The binder covered a surface of an ArsR family transcriptional regulator from Halobacteria, made up of a helix near the target's C terminus and neighbouring helical and loop segments. The surface mixed aliphatic side chains with acidic ones, and the binder, a 70-residue minibinder, met it with its first and third helices.

Target sequence: MTSDDSQRNGPEGCELSIDDDTIASVTDRPLETQVDLFSTLGNETRYRILLLLAEADEPVCGCEIEPHLDVGQSSISQSLSRLRKAGLVSRTKDGRWRYYEPTEIGETLAALVESDVATEPLIAD

Starting binder: SSFTYELMRVAAKKVIAYASAKIKKASGERRKRLQSLKAKQESLVRKGEKEGDYKYFHEAIRLHKAVKRQ

In silico complex, binder last:
């Protein structure tokens, strides 16, 4: 079988018919921030903490989170640290107490989950 | 960044769609309050798109808490 490499596109050849500039715009795109963001939220406990913080009307002390989740305070503390490093929550200290609230991007990602009214899941089955 | 702008723009439109669905099921004063909230969200999205400024999308997103609680 002979390939015509000038105009090949799709299933008749295993060739990607995309110009080099378009390919470079994909392969050279820095993604570290986006990958870190989504990998941080690829954890149910961390996402639930973000959702709790987004629902609260005021910044929440780390000690106030544990009673509402079935995980220990050490896990809560580690989750908050990870969320903070990813830029999804911010921390304020008042004496020895640490208070957490979502950042703008954290609020946005919480709202995307909470506003899902569709029967169109992001991932089918 | 353009990622933040587009993410917040999409999220703002999603929370408006939620408000629309909730209005469809509401009546009376609850419906009027929801319509007022949605109108504010829509005005903010238009301003964000006109000015290229994602802070307006974020403001529209923040109104979602009030919409949910109606």

All structures and binding outcomes here were computed, and none was checked by experiment. Each design was compared with the baseline, the best design up to that point.

The first design made K14Q in helix 1, where the lysine rested against target L112. In predicted binding, the advantage went to the variant. The glutamine kept that contact, hydrogen-bonded to the L112 backbone, and both touched and hydrogen-bonded to target S115. Its neutral amide probably suited the polar groups at this helix end. K14Q entered the baseline.

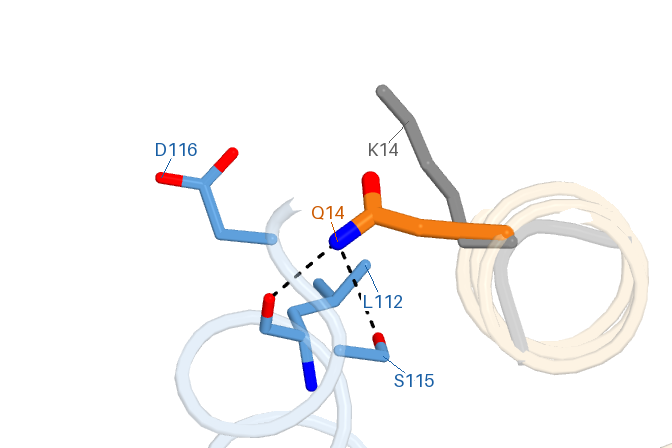
K14Q beside target L112, S115 and D116, with the old side chain gray, the new one orange and target residues blue. Throughout, dashed lines are the polar contacts of just the one model drawn; some don't hold up in repeat predictions, and the text doesn't count them.

Q14L and V15H came next, replacing that glutamine and a valine that touched target S115. Predicted affinity stood far below the baseline's. No reliable bound arrangement emerged. Leucine cannot make the amide's hydrogen bonds, but the bulkier histidine may also have contributed.

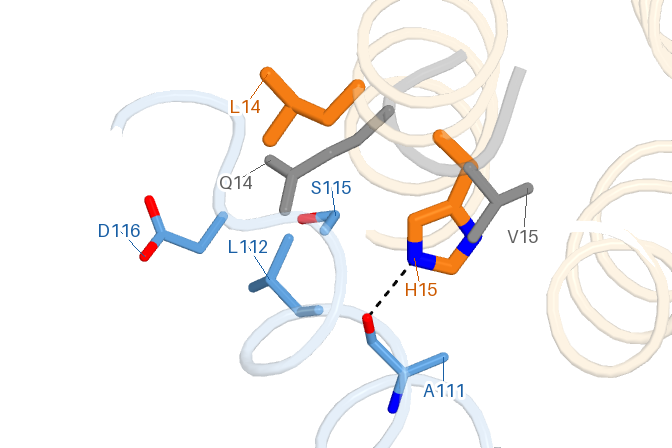
Q14L and V15H near target A111, L112, S115 and D116.

L7M changed a helix 1 leucine lying against target T108 and L109. Introducing it decreased predicted affinity. The methionine kept L109 but traded T108 for target I105, suggesting that branched leucine fitted this spot better than a flexible, unbranched chain.

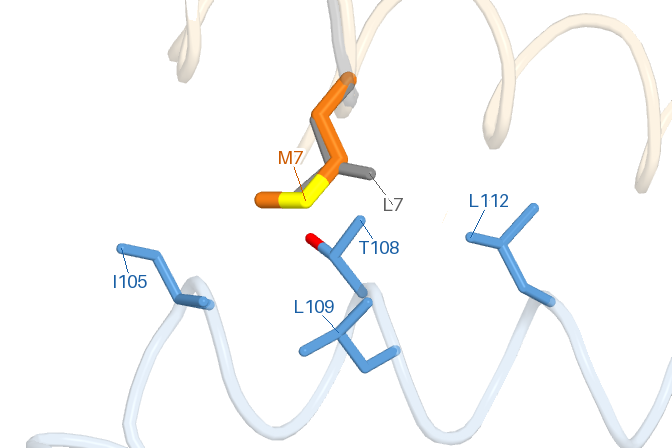
L7M with target I105, T108, L109 and L112.

K65R altered a helix 3 lysine that hydrogen-bonded to the backbone of target A54 and A56, touched E55 and formed a salt bridge with D57. Under this edit, modelled affinity went down. Arginine kept only the salt bridge, and binder R69 lost its own with target E55. Lysine's compact ammonium group probably fitted among the backbone carbonyls better than a broad guanidinium.

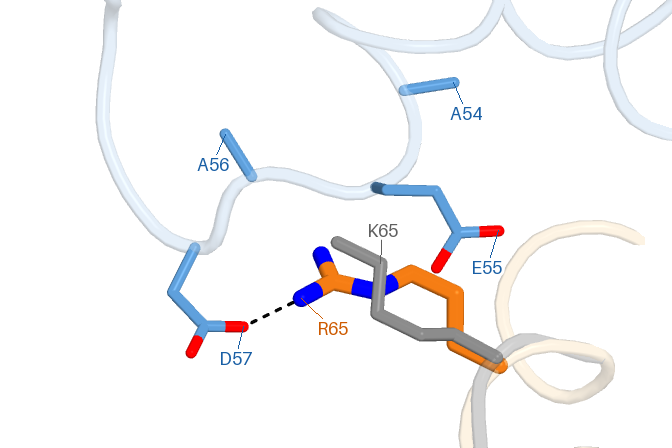
K65R with target A54, E55, A56 and D57.

F3I and K68R replaced a helix 1 phenylalanine lying on target Q34, L37 and F38, and a helix 3 lysine paired with target E55 and E114. This variant was predicted to be a weaker binder than the baseline. Arginine preserved the salt bridges, whereas isoleucine reached only Q34. Elsewhere, binder H64 gained a hydrogen bond to the target E114 backbone, and binder Q14 stopped packing against target L112. Lost aromatic packing was a plausible cause, though neither edit was tried alone.

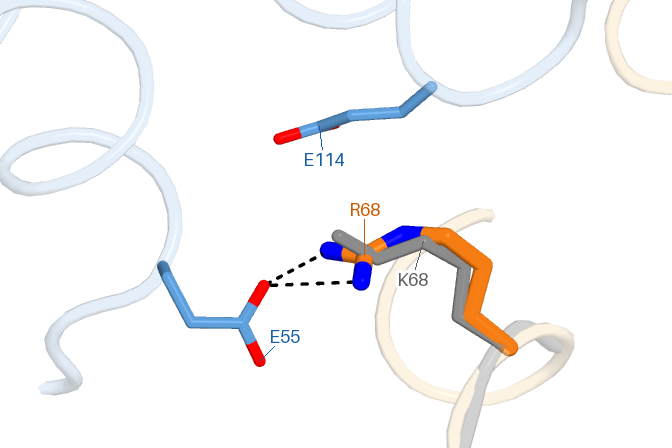
K68R with target E55 and E114.

F3Y and Q14E changed the same phenylalanine and the glutamine bonded to target L112 and S115. They rendered the binder far less potent in the prediction. Tyrosine touched only target Q34, glutamate touched L112 without hydrogen bonding, and binder V15, Y18 and H64 lost contacts. A carboxylate cannot donate to a backbone carbonyl, and the tyrosine hydroxyl may have suited the hydrophobic patch poorly.

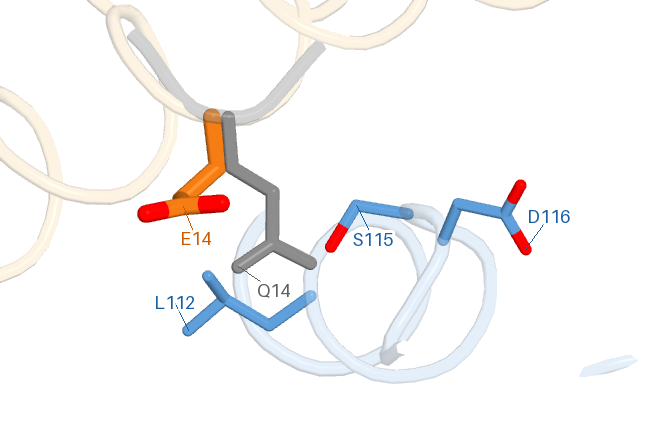
Q14E with target L112, S115 and D116.

F3S and Y18N replaced F3, on its patch around target L37, and a helix 1 tyrosine covering target S115 and V117. In computed binding, the baseline held a large advantage. Serine made no lasting contact, and asparagine offered only a hydrogen bond to S115. Binder Q14 lost its backbone hydrogen bond, while V15 and H64 left target S115. Removing rings from both ends of the helix probably cost too much buried surface.

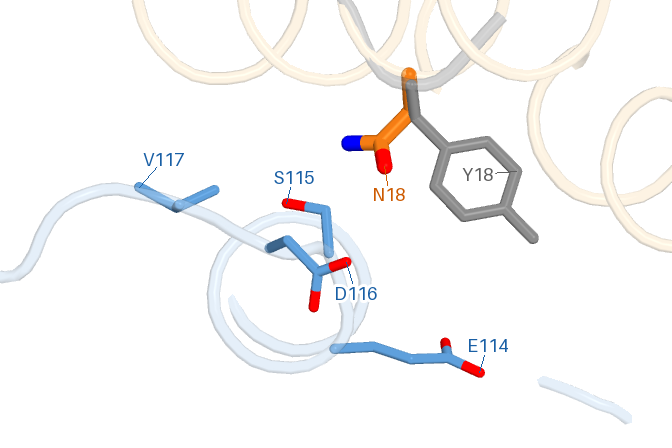
Y18N with target E114, S115, D116 and V117.

A11I and H58Y changed a helix 1 alanine touching target L112 and a helix 3 histidine that lay on target E104 and hydrogen-bonded to E107. Expected affinity stood well below that of the baseline. Isoleucine added target T108, and tyrosine contacted both glutamates while keeping the hydrogen bond, yet binder L7, Q14 and V15 lost contacts. The added bulk may have displaced helix 1, though either edit could have been responsible.

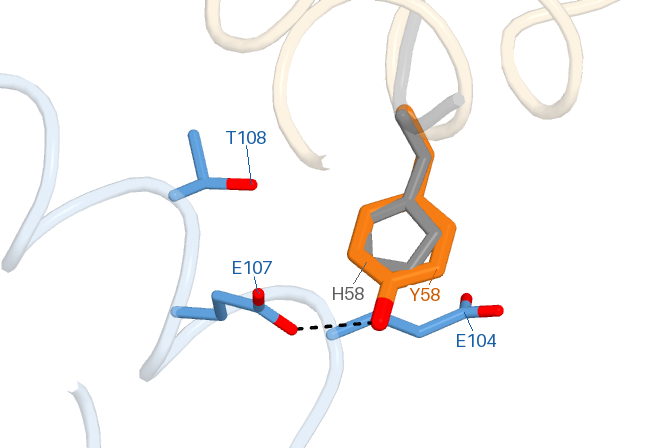
H58Y with target E104, E107 and T108.

H58F and H64F replaced that histidine and another in helix 3, which touched target S115. Introducing them increased predicted affinity. F58 lay against target E104 and E107 without a hydrogen bond, and F64 spread over target A111, E114 and S115. Broader nonpolar packing, including on the glutamates' carbon chains, apparently outweighed the lost bond and contacts lost by binder M8 and V15. Both edits were carried forward, their separate shares unknown.

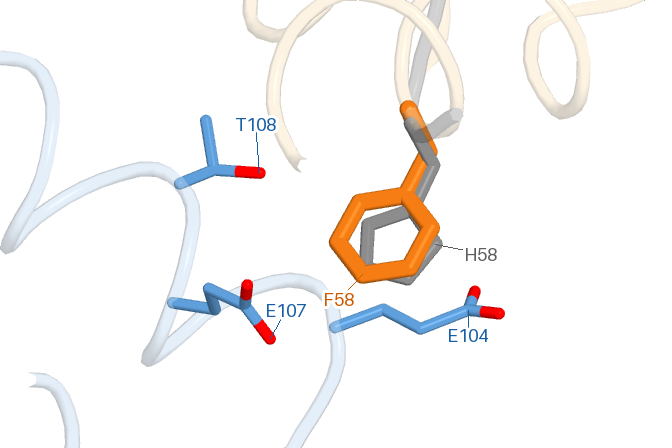
H58F with target E104, E107 and T108.

F58H and K65F reverted the ring on target E104 and E107 and replaced the lysine bound to target A54 through D57. Under these edits, modelled affinity dropped sharply. Histidine regained its E107 hydrogen bond, while F65 lay on target A54, E55 and A111 with no polar bonds. Losing the lysine's charge and backbone bonds seemed the likelier cause, since earlier baselines had tolerated H58.

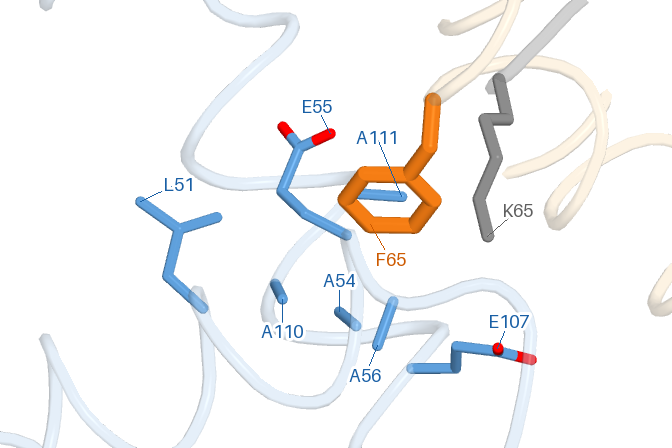
K65F among target L51, A54, E55, A56, E107, A110 and A111.

L7E and F64Y changed the leucine on target L109 and the ring over target A111, E114 and S115. The variant was predicted to bind much more weakly than the baseline. Tyrosine kept the ring's contacts and added a hydrogen bond to the E114 backbone, but glutamate found no stable partner, and binder F3 shifted from target Q34 and F38 toward I105. A charge in this hydrophobic spot was the probable problem.

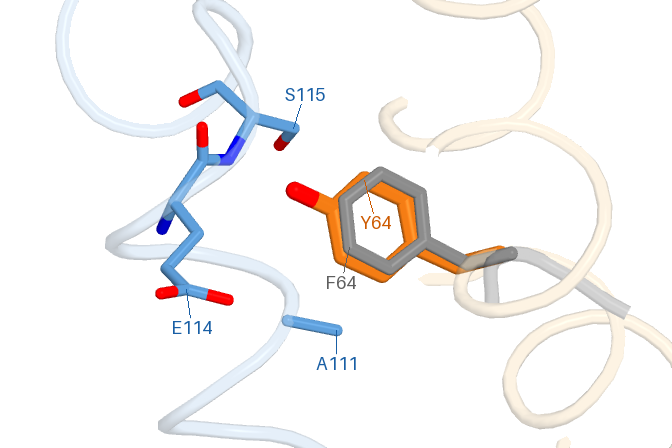
F64Y with target A111, E114 and S115.

L7N and R69H replaced the same leucine and a helix 3 arginine that bridged target E55 and D57 and bonded to the E55 backbone. They left the binder far less potent by prediction. No dependable complex was modelled. Asparagine presumably gave up hydrophobic packing, and the shorter, mostly neutral histidine was a poor partner for the acids.

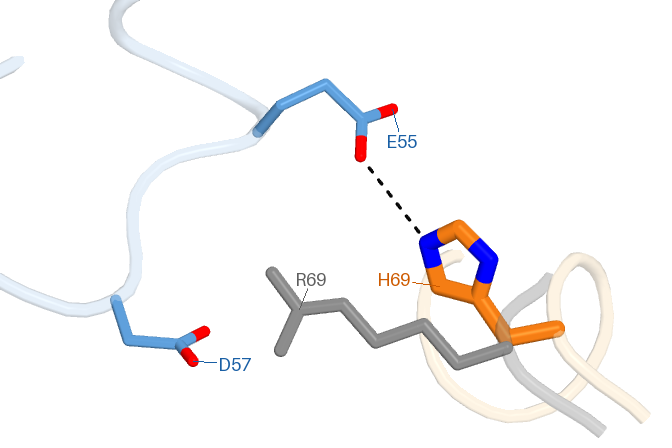
R69H with target E55 and D57.

A11V and E59Q changed the alanine on target L112 and a helix 3 glutamate with no persistent target contact. Against the baseline, the predicted advantage lay with the variant. Valine reached target T108, A111 and L112, while Q59 still made no regular contact. Binder K65 gained a hydrogen bond to the target E55 backbone, and binder Q14 lost its packing on target L112. Valine may have filled a space too small for isoleucine, and removing a negative charge near an acidic target may also have helped. Both edits joined the baseline.

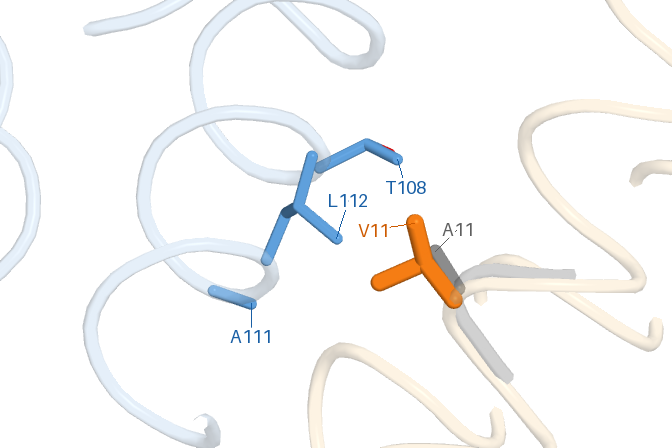
A11V with target T108, A111 and L112.

Q14Y and I61R replaced the glutamine bonded to target L112 and S115 and a helix 3 isoleucine resting on target T108. Predicted affinity fell far below the baseline's. The modelling gave no trustworthy placement. Tyrosine may have been too large to reproduce the amide's bonds, and arginine may have brought a charge into the packed centre.

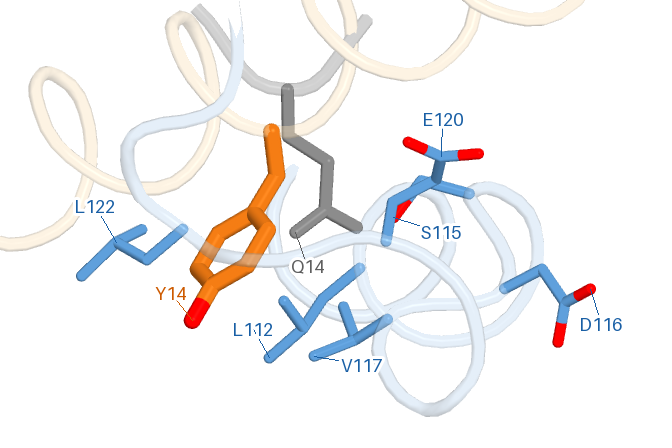
Q14Y with target L112, S115, D116, V117, E120 and L122.

Y54S and R62L changed a helix 3 tyrosine that only grazed target E104 and an arginine that lay along target E107 and formed a salt bridge with it. Introducing them greatly decreased predicted affinity. The binder's position was left uncertain. Leucine could not keep the salt bridge, although the tyrosine might have supported the binder's own fold.

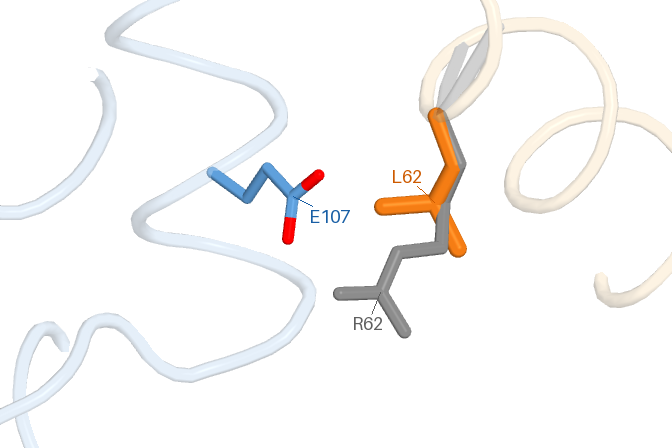
R62L with target E107, the variant superimposed on the earlier design's pose.

L7N and Q14L replaced the leucine on target T108 and L109 and the glutamine bonded to target L112 and S115. Under this pair, computed affinity went down steeply. No convincing bound model resulted. The pair put a polar group at a hydrophobic site and a hydrophobic group at a hydrogen-bonding one, so both may have hurt.

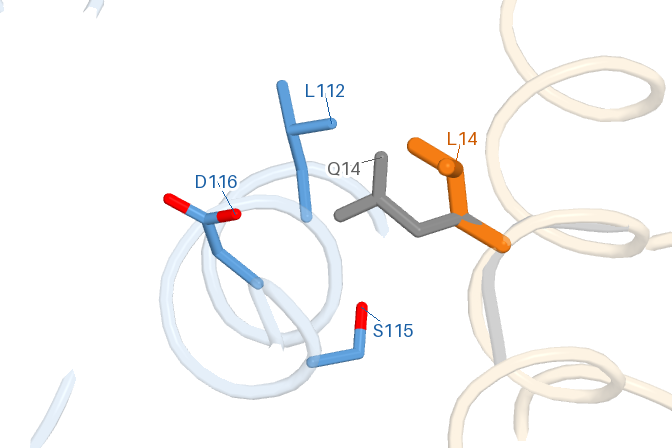
Q14L with target L112, S115 and D116, the variant superimposed on the earlier design's pose.

The best design overall carried A11V, K14Q, H58F, E59Q and H64F. It was predicted to bind far better than the start, with a confidently modelled interface.

Final binder: SSFTYELMRVVAKQVIAYASAKIKKASGERRKRLQSLKAKQESLVRKGEKEGDYKYFFQAIRLFKAVKRQ

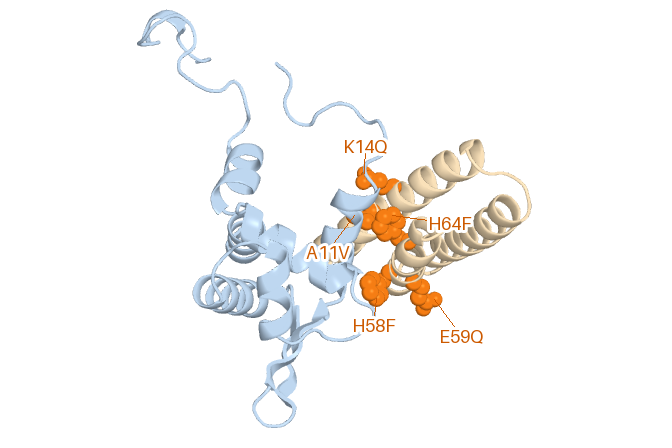
The whole final complex, with the target pale blue, the binder pale orange and side chains that differ from the start as orange spheres.

The predictions favored a nonpolar centre with specific polar contacts around it. On binder helix 1, that meant phenylalanine at 3 against target L37, leucine at 7 on T108 and L109, valine at 11 on T108, A111 and L112, a neutral amide at 14 for the L112 backbone and S115, and tyrosine at 18 over V117. On helix 3, they favored phenylalanines at 58 and 64 and isoleucine at 61 along the target helix, with R62 facing target E107, and K65, K68 and R69 facing target E55, D57 and E114.

The single edits gave the firmest evidence: glutamine over lysine at 14, leucine over methionine at 7, and lysine over arginine at 65. The paired edits, less conclusively, argued against polar residues at 7, replacing the rings at 3 and 18, isoleucine at 11 alongside tyrosine at 58, acidic or hydrophobic residues at 14, a charge at 61, and removing positive charge at 62, 65 or 69.